Scientist: The target is an AMP-dependent synthetase/ligase domain-containing protein from Planctomycetota, possibly a single domain of it.

Target sequence: MPSDLEQVRTIKSQTLAIIAELTANPKPTYYIDGQTVSWNDYLTNLQATVDWCERKLAGEEPFEIHSQGMT

Starting binder: SIREEFKREAGYTDEQIDEVIRMFKNLSIEQIVRARKTLIRIRESVIKEQKEEPSESEKELKQLIANLSGLIKLASAILEEKIKEAQ

Colleague: All structures here, and all judgments of whether binding rises, falls or holds, are computed rather than measured.

Scientist: In the first trial, does the binder's S45R variant hold on to the target more tightly?

Colleague: Seemingly not; its predicted grip loosens greatly. S45, in the binder's third helix, hydrogen-bonds to target E54. Arginine might seem a natural partner for glutamate, but the variant cannot be placed reliably, perhaps for lack of room.

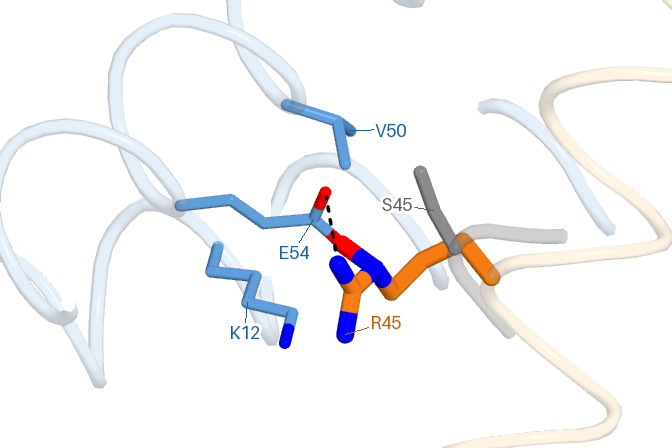
S45R near target K12, V50 and E54, with the old side chain gray, the new one orange and target residues blue. Each close-up shows one of several predicted models, with close polar atoms joined by dashes; the text goes by what most predictions agree on, which may be fewer bonds.

Scientist: Can you tell me whether V20H damages the interface?

Colleague: No, it likely benefits binding. In the binder's second helix, valine rests against target P26. Histidine keeps that contact, reaches A24 and hydrogen-bonds to the backbone of T23. That polar anchor may outweigh the lost contacts of binder F24 with target W39 and binder L64 with target I19. This variant becomes the reference.

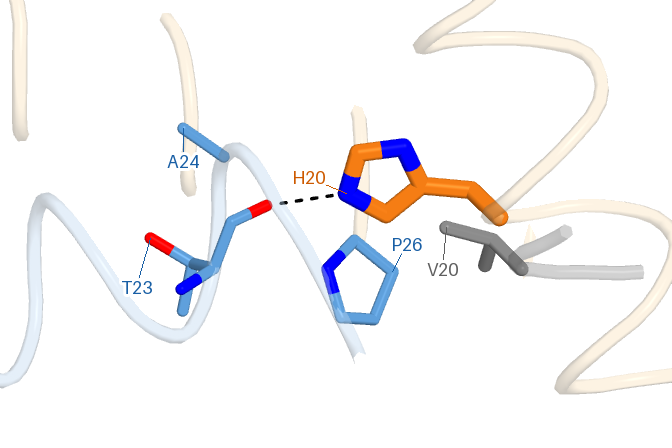
V20H with target T23, A24 and P26.

Scientist: Tell me whether E19K with Q31H gains or loses affinity.

Colleague: Neither; predicted affinity is about the same, so the reference stands. Binder position 19 touches target P26 with either charge. Position 31, in the third helix, bonds to target N40 through its backbone, which a new side chain need not disturb.

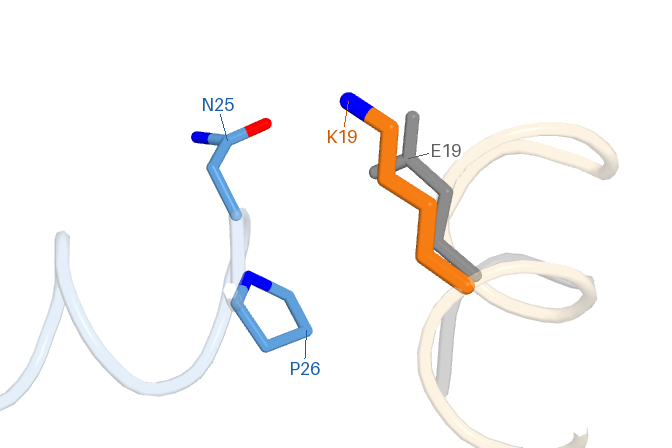
E19K with target N25 and P26.

Scientist: Could S45W cost the binder some of its grip?

Colleague: Yes, the modelled grip loosens sharply. Tryptophan still hydrogen-bonds to target E54 and also touches K12, L16 and V50. However, binder E49 leaves target L16 and sits near the like charge of E54. The bulk probably displaces its neighbours, so more contact need not mean a better fit.

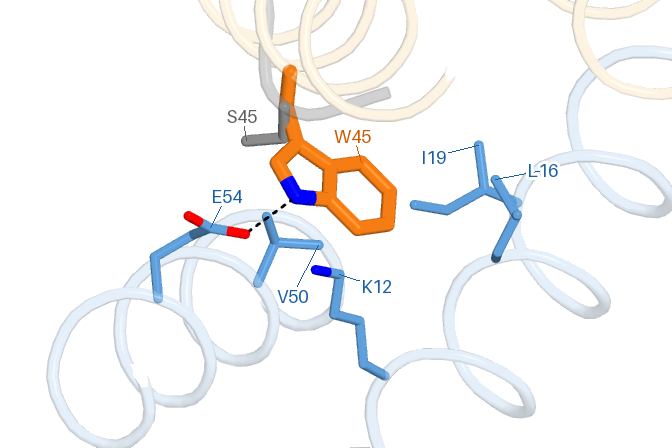
S45W with target K12, L16, I19, V50 and E54.

Scientist: What's the verdict on Q16E with I42L?

Colleague: Unfavourable, with weaker predicted binding. Binder Q16, in the second helix, hydrogen-bonds to target N25, whereas glutamate finds no lasting partner. Leucine at 42 meets target I19, L43 and Q47, as isoleucine does. The lost bond is a plausible cause, but this trial cannot separate the substitutions.

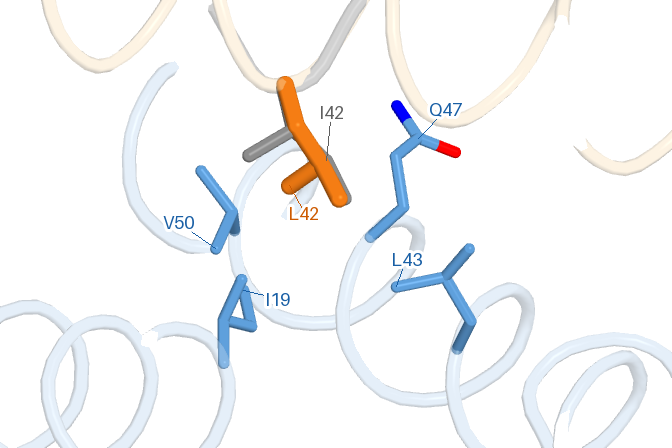
I42L with target I19, L43, Q47 and V50.

Scientist: What would you expect R34K to do to binding, if anything?

Colleague: Probably little. Lysine preserves the salt bridge from the binder's third helix to target D41 and adds contact with T44. Either positive side chain seems to serve, and the reference keeps arginine.

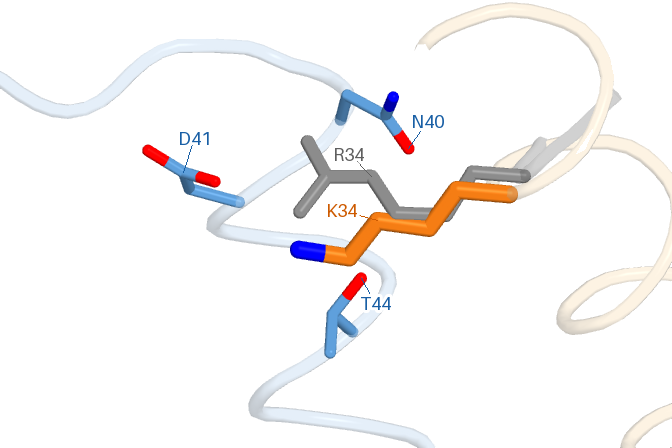
R34K with target N40, D41 and T44.

Scientist: Does the L71Q variant hold on more tightly?

Colleague: Seemingly not; its predicted grip is far looser. L71, in the binder's fourth helix, lies against target T23. Glutamine stays there and adds a hydrogen bond to that residue's backbone, while binder E49 loses target L16. The new bond may not repay the cost of putting a polar group in a nonpolar spot.

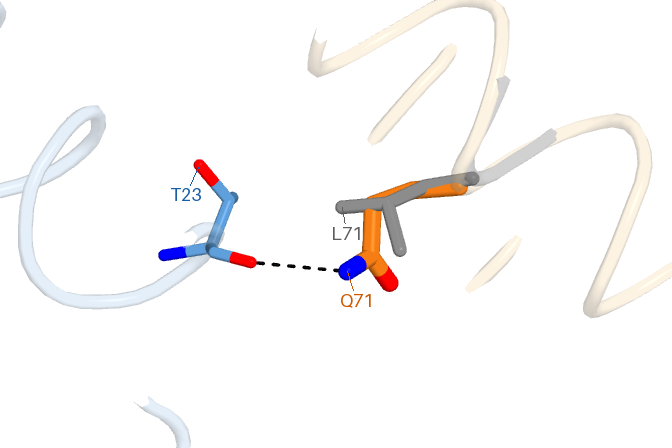
L71Q with target T23.

Scientist: Would Y12P with M23Y damage the interface?

Colleague: Yes, binding likely suffers badly. Y12, in a binder loop, hydrogen-bonds to the backbone of target T23 and touches A24; proline does neither. At binder position 23, methionine contacts target P26 and W39. Tyrosine keeps W39 but shifts to P28 and N40, bonding to the latter's backbone. Either substitution could be responsible.

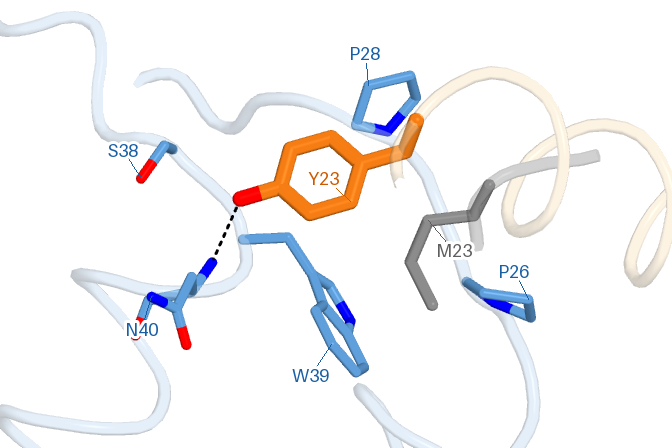
M23Y with target P26, P28, S38, W39 and N40.

Scientist: Does E49F gain or lose affinity?

Colleague: It loses a great deal of predicted affinity. E49, in the binder's third helix, forms a salt bridge with target K12 and leans on K12 and L16. Phenylalanine cannot pair with that charge, which may be why no dependable bound arrangement emerges.

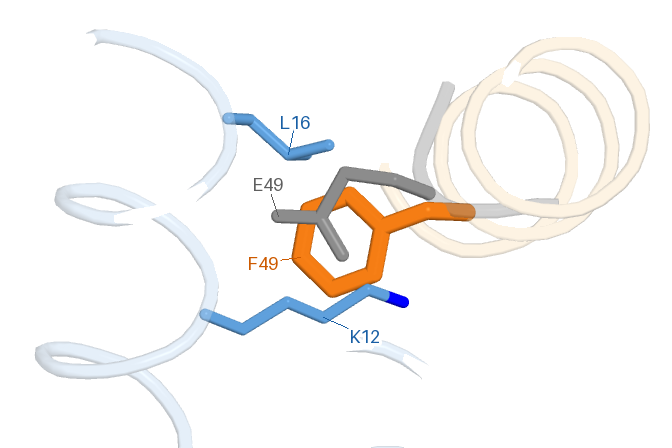
E49F laid onto the earlier design's pose, with target K12 and L16.

Scientist: Could L39G cost the binder some grip?

Colleague: Yes, the computed grip is much weaker. Binder L39 makes hydrophobic contact with target L43, and with glycine the binder's placement becomes uncertain. Glycine removes that nonpolar surface and may also destabilize the third helix.

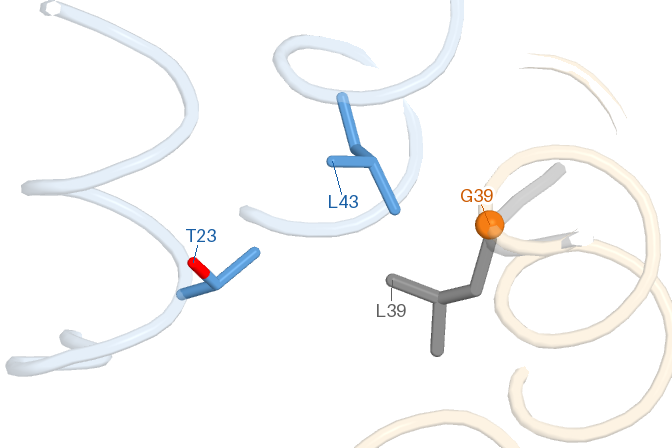
L39G laid onto the earlier design's pose, with target T23 and L43.

Scientist: What's the verdict on R41Y?

Colleague: Unfavourable; binding is predicted to weaken. Both side chains extend from the binder's third helix to target Q47, so the contacts don't explain it. Losing a positive charge near target D51 might matter.

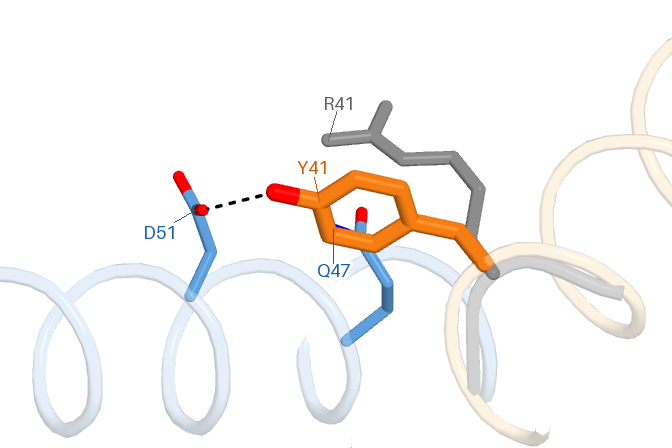
R41Y with target Q47 and D51.

Scientist: And what would you expect from R41K?

Colleague: Probably stronger binding, and this becomes the reference. Lysine also lies against target Q47. It retains the charge that tyrosine lacks, but the contacts don't reveal its advantage over arginine.

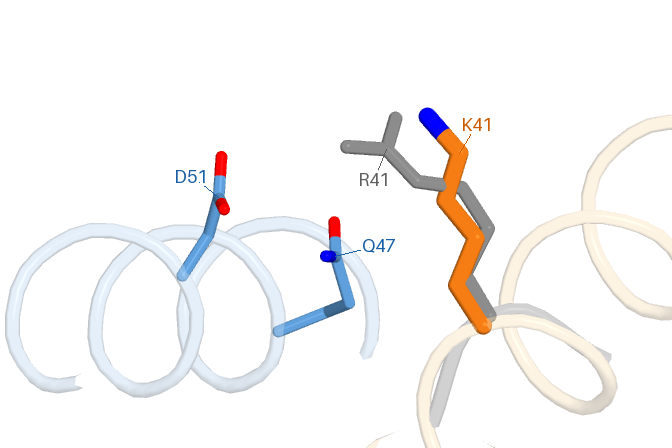
R41K with target Q47 and D51.

Scientist: Does the variant with H20M and V46A hold on more tightly?

Colleague: Seemingly not; its modelled grip loosens. Methionine keeps target P26 but gives up A24 and the hydrogen bond to T23. Binder position 46 only grazes target L16 before and after. I suspect the missing histidine, though neither substitution is tested alone.

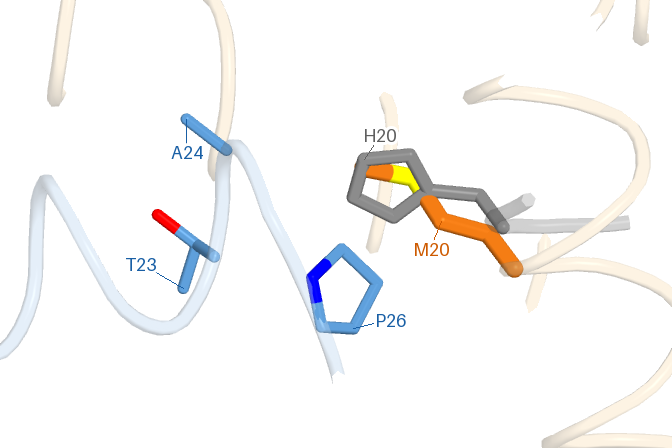
H20M with target T23, A24 and P26.

Scientist: Can you say whether H20F with S45K harms the interface?

Colleague: Yes, binding likely suffers severely. Phenylalanine touches target T23, A24, P26 and W39 but cannot make histidine's hydrogen bond. Lysine touches target V50 and forms salt bridges with D51 and E54, while binder E53 loses its bridge to target R9. The blame can't be divided, but the result fits the poor showing of other large residues at 45.

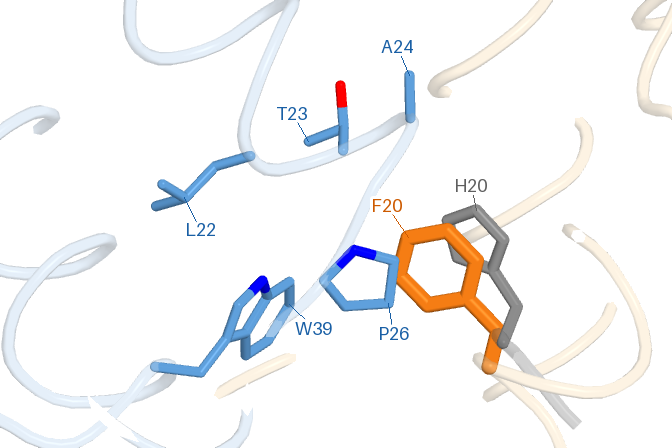
H20F with target L22, T23, A24, P26 and W39.

Scientist: Tell me whether E52R gains or loses affinity.

Colleague: It loses affinity in the prediction. E52, in the binder's third helix, just brushes target K12. Arginine makes no persistent contact, and the bridge from binder E53 to target R9 disappears. A positive charge may be unwelcome beside these basic target residues.

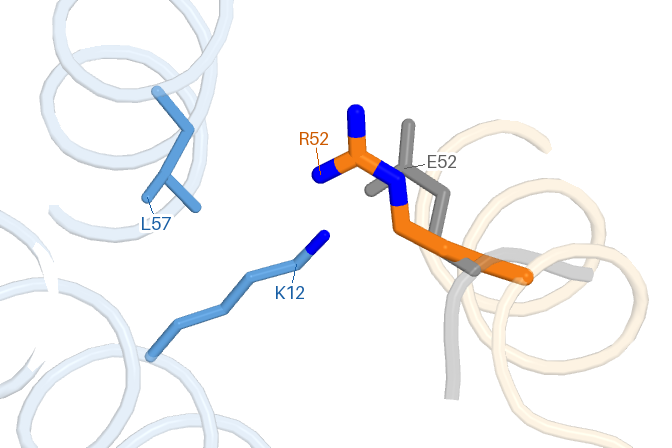
E52R with target K12 and L57.

Scientist: Could Q31E with L64F cost the binder some grip?

Colleague: No, the predicted grip tightens, making this the reference. Binder position 31 keeps its backbone bond to target N40. In the fourth helix, L64 touches only target A20, whereas phenylalanine spans L16, I19 and A20. Covering that hydrophobic patch may offset binder E49's reduced packing with target K12 and the loss of binder E53's bridge to target R9. Still, neither substitution is isolated.

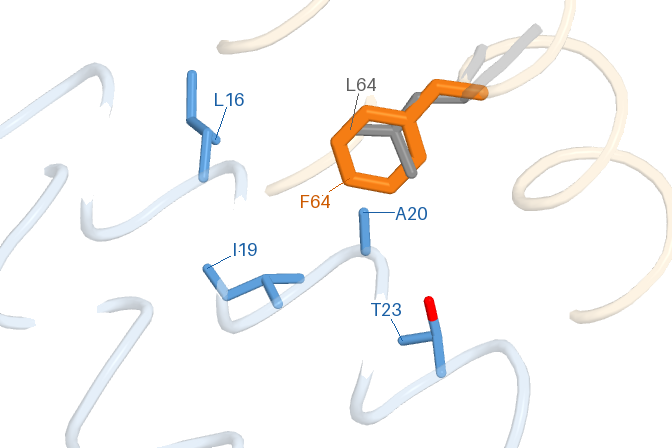
L64F with target L16, I19, A20 and T23.

Scientist: What's the verdict on L27M?

Colleague: Neutral, with predicted binding about unchanged. L27, in a binder loop, has no consistent partner on the target. Methionine reaches target W39 without evident benefit, so the reference keeps leucine.

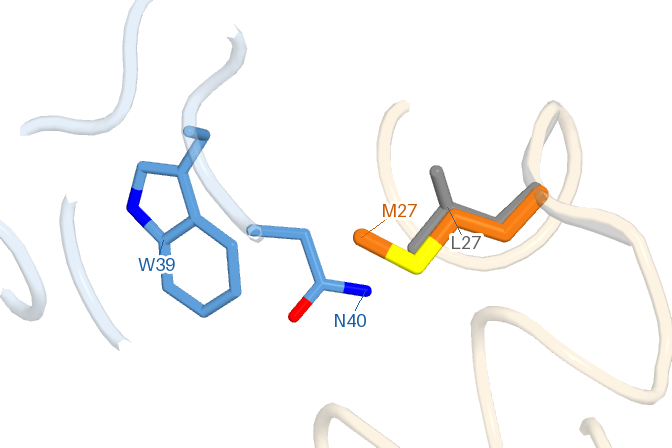
L27M with target W39 and N40.

Scientist: What would you expect T38V with F64L to do?

Colleague: Probably weaken binding. In the binder's third helix, valine keeps threonine's contacts with target L43 and Q47 and adds T44. Leucine at 64 retreats to target A20 alone, and binder R34 loses target N40 and its bridge to D41. This is consistent with phenylalanine helping, although T38V could contribute to the decline.

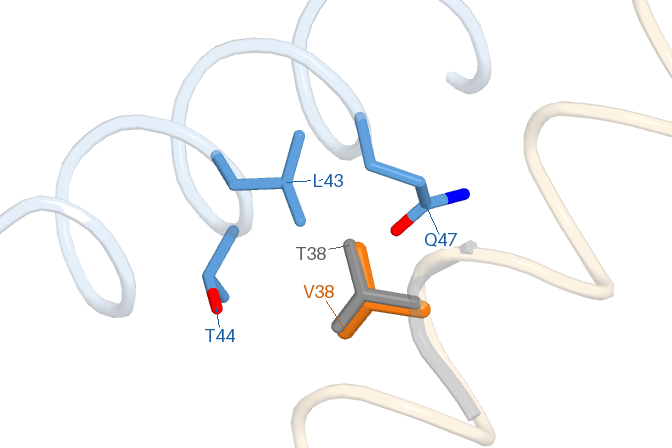
T38V with target L43, T44 and Q47.

Scientist: Which design comes out best overall?

Colleague: The one carrying V20H, Q31E, R41K and L64F, which is predicted to bind far better than the starting design.

Final binder: SIREEFKREAGYTDEQIDEHIRMFKNLSIEEIVRARKTLIKIRESVIKEQKEEPSESEKELKQFIANLSGLIKLASAILEEKIKEAQ

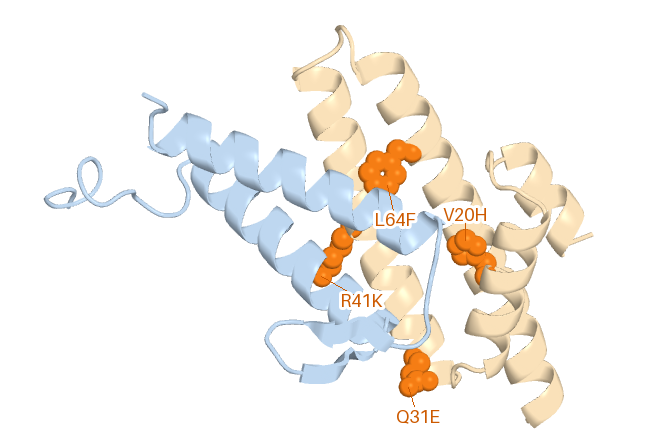
The final complex, with the target pale blue, the binder pale orange and side chains that differ from the start as orange spheres.

Scientist: So what does this target want from a binder?

Colleague: The predictions favour nonpolar coverage of its helices: binder L39 and I42 against target L43, binder L71 against target T23, and probably F64 across target L16, I19 and A20. Around target T23 to P26, they favour side chains that can donate hydrogen bonds, especially binder H20 and probably Q16 and Y12, with M23 reaching target W39.

They also favour a positive residue at binder position 34 for target D41, lysine at 41 beside target Q47, glutamate at 49 for target K12, and a small serine at 45 for target E54. Binder positions 19, 27 and 31 appear more tolerant.

They discourage bulk at binder position 45, glycine at 39, glutamine at 71, aromatic replacements at 41 or 49, and a positive charge at 52. Added contacts alone are a poor guide, since several variants make new ones and still lose predicted affinity.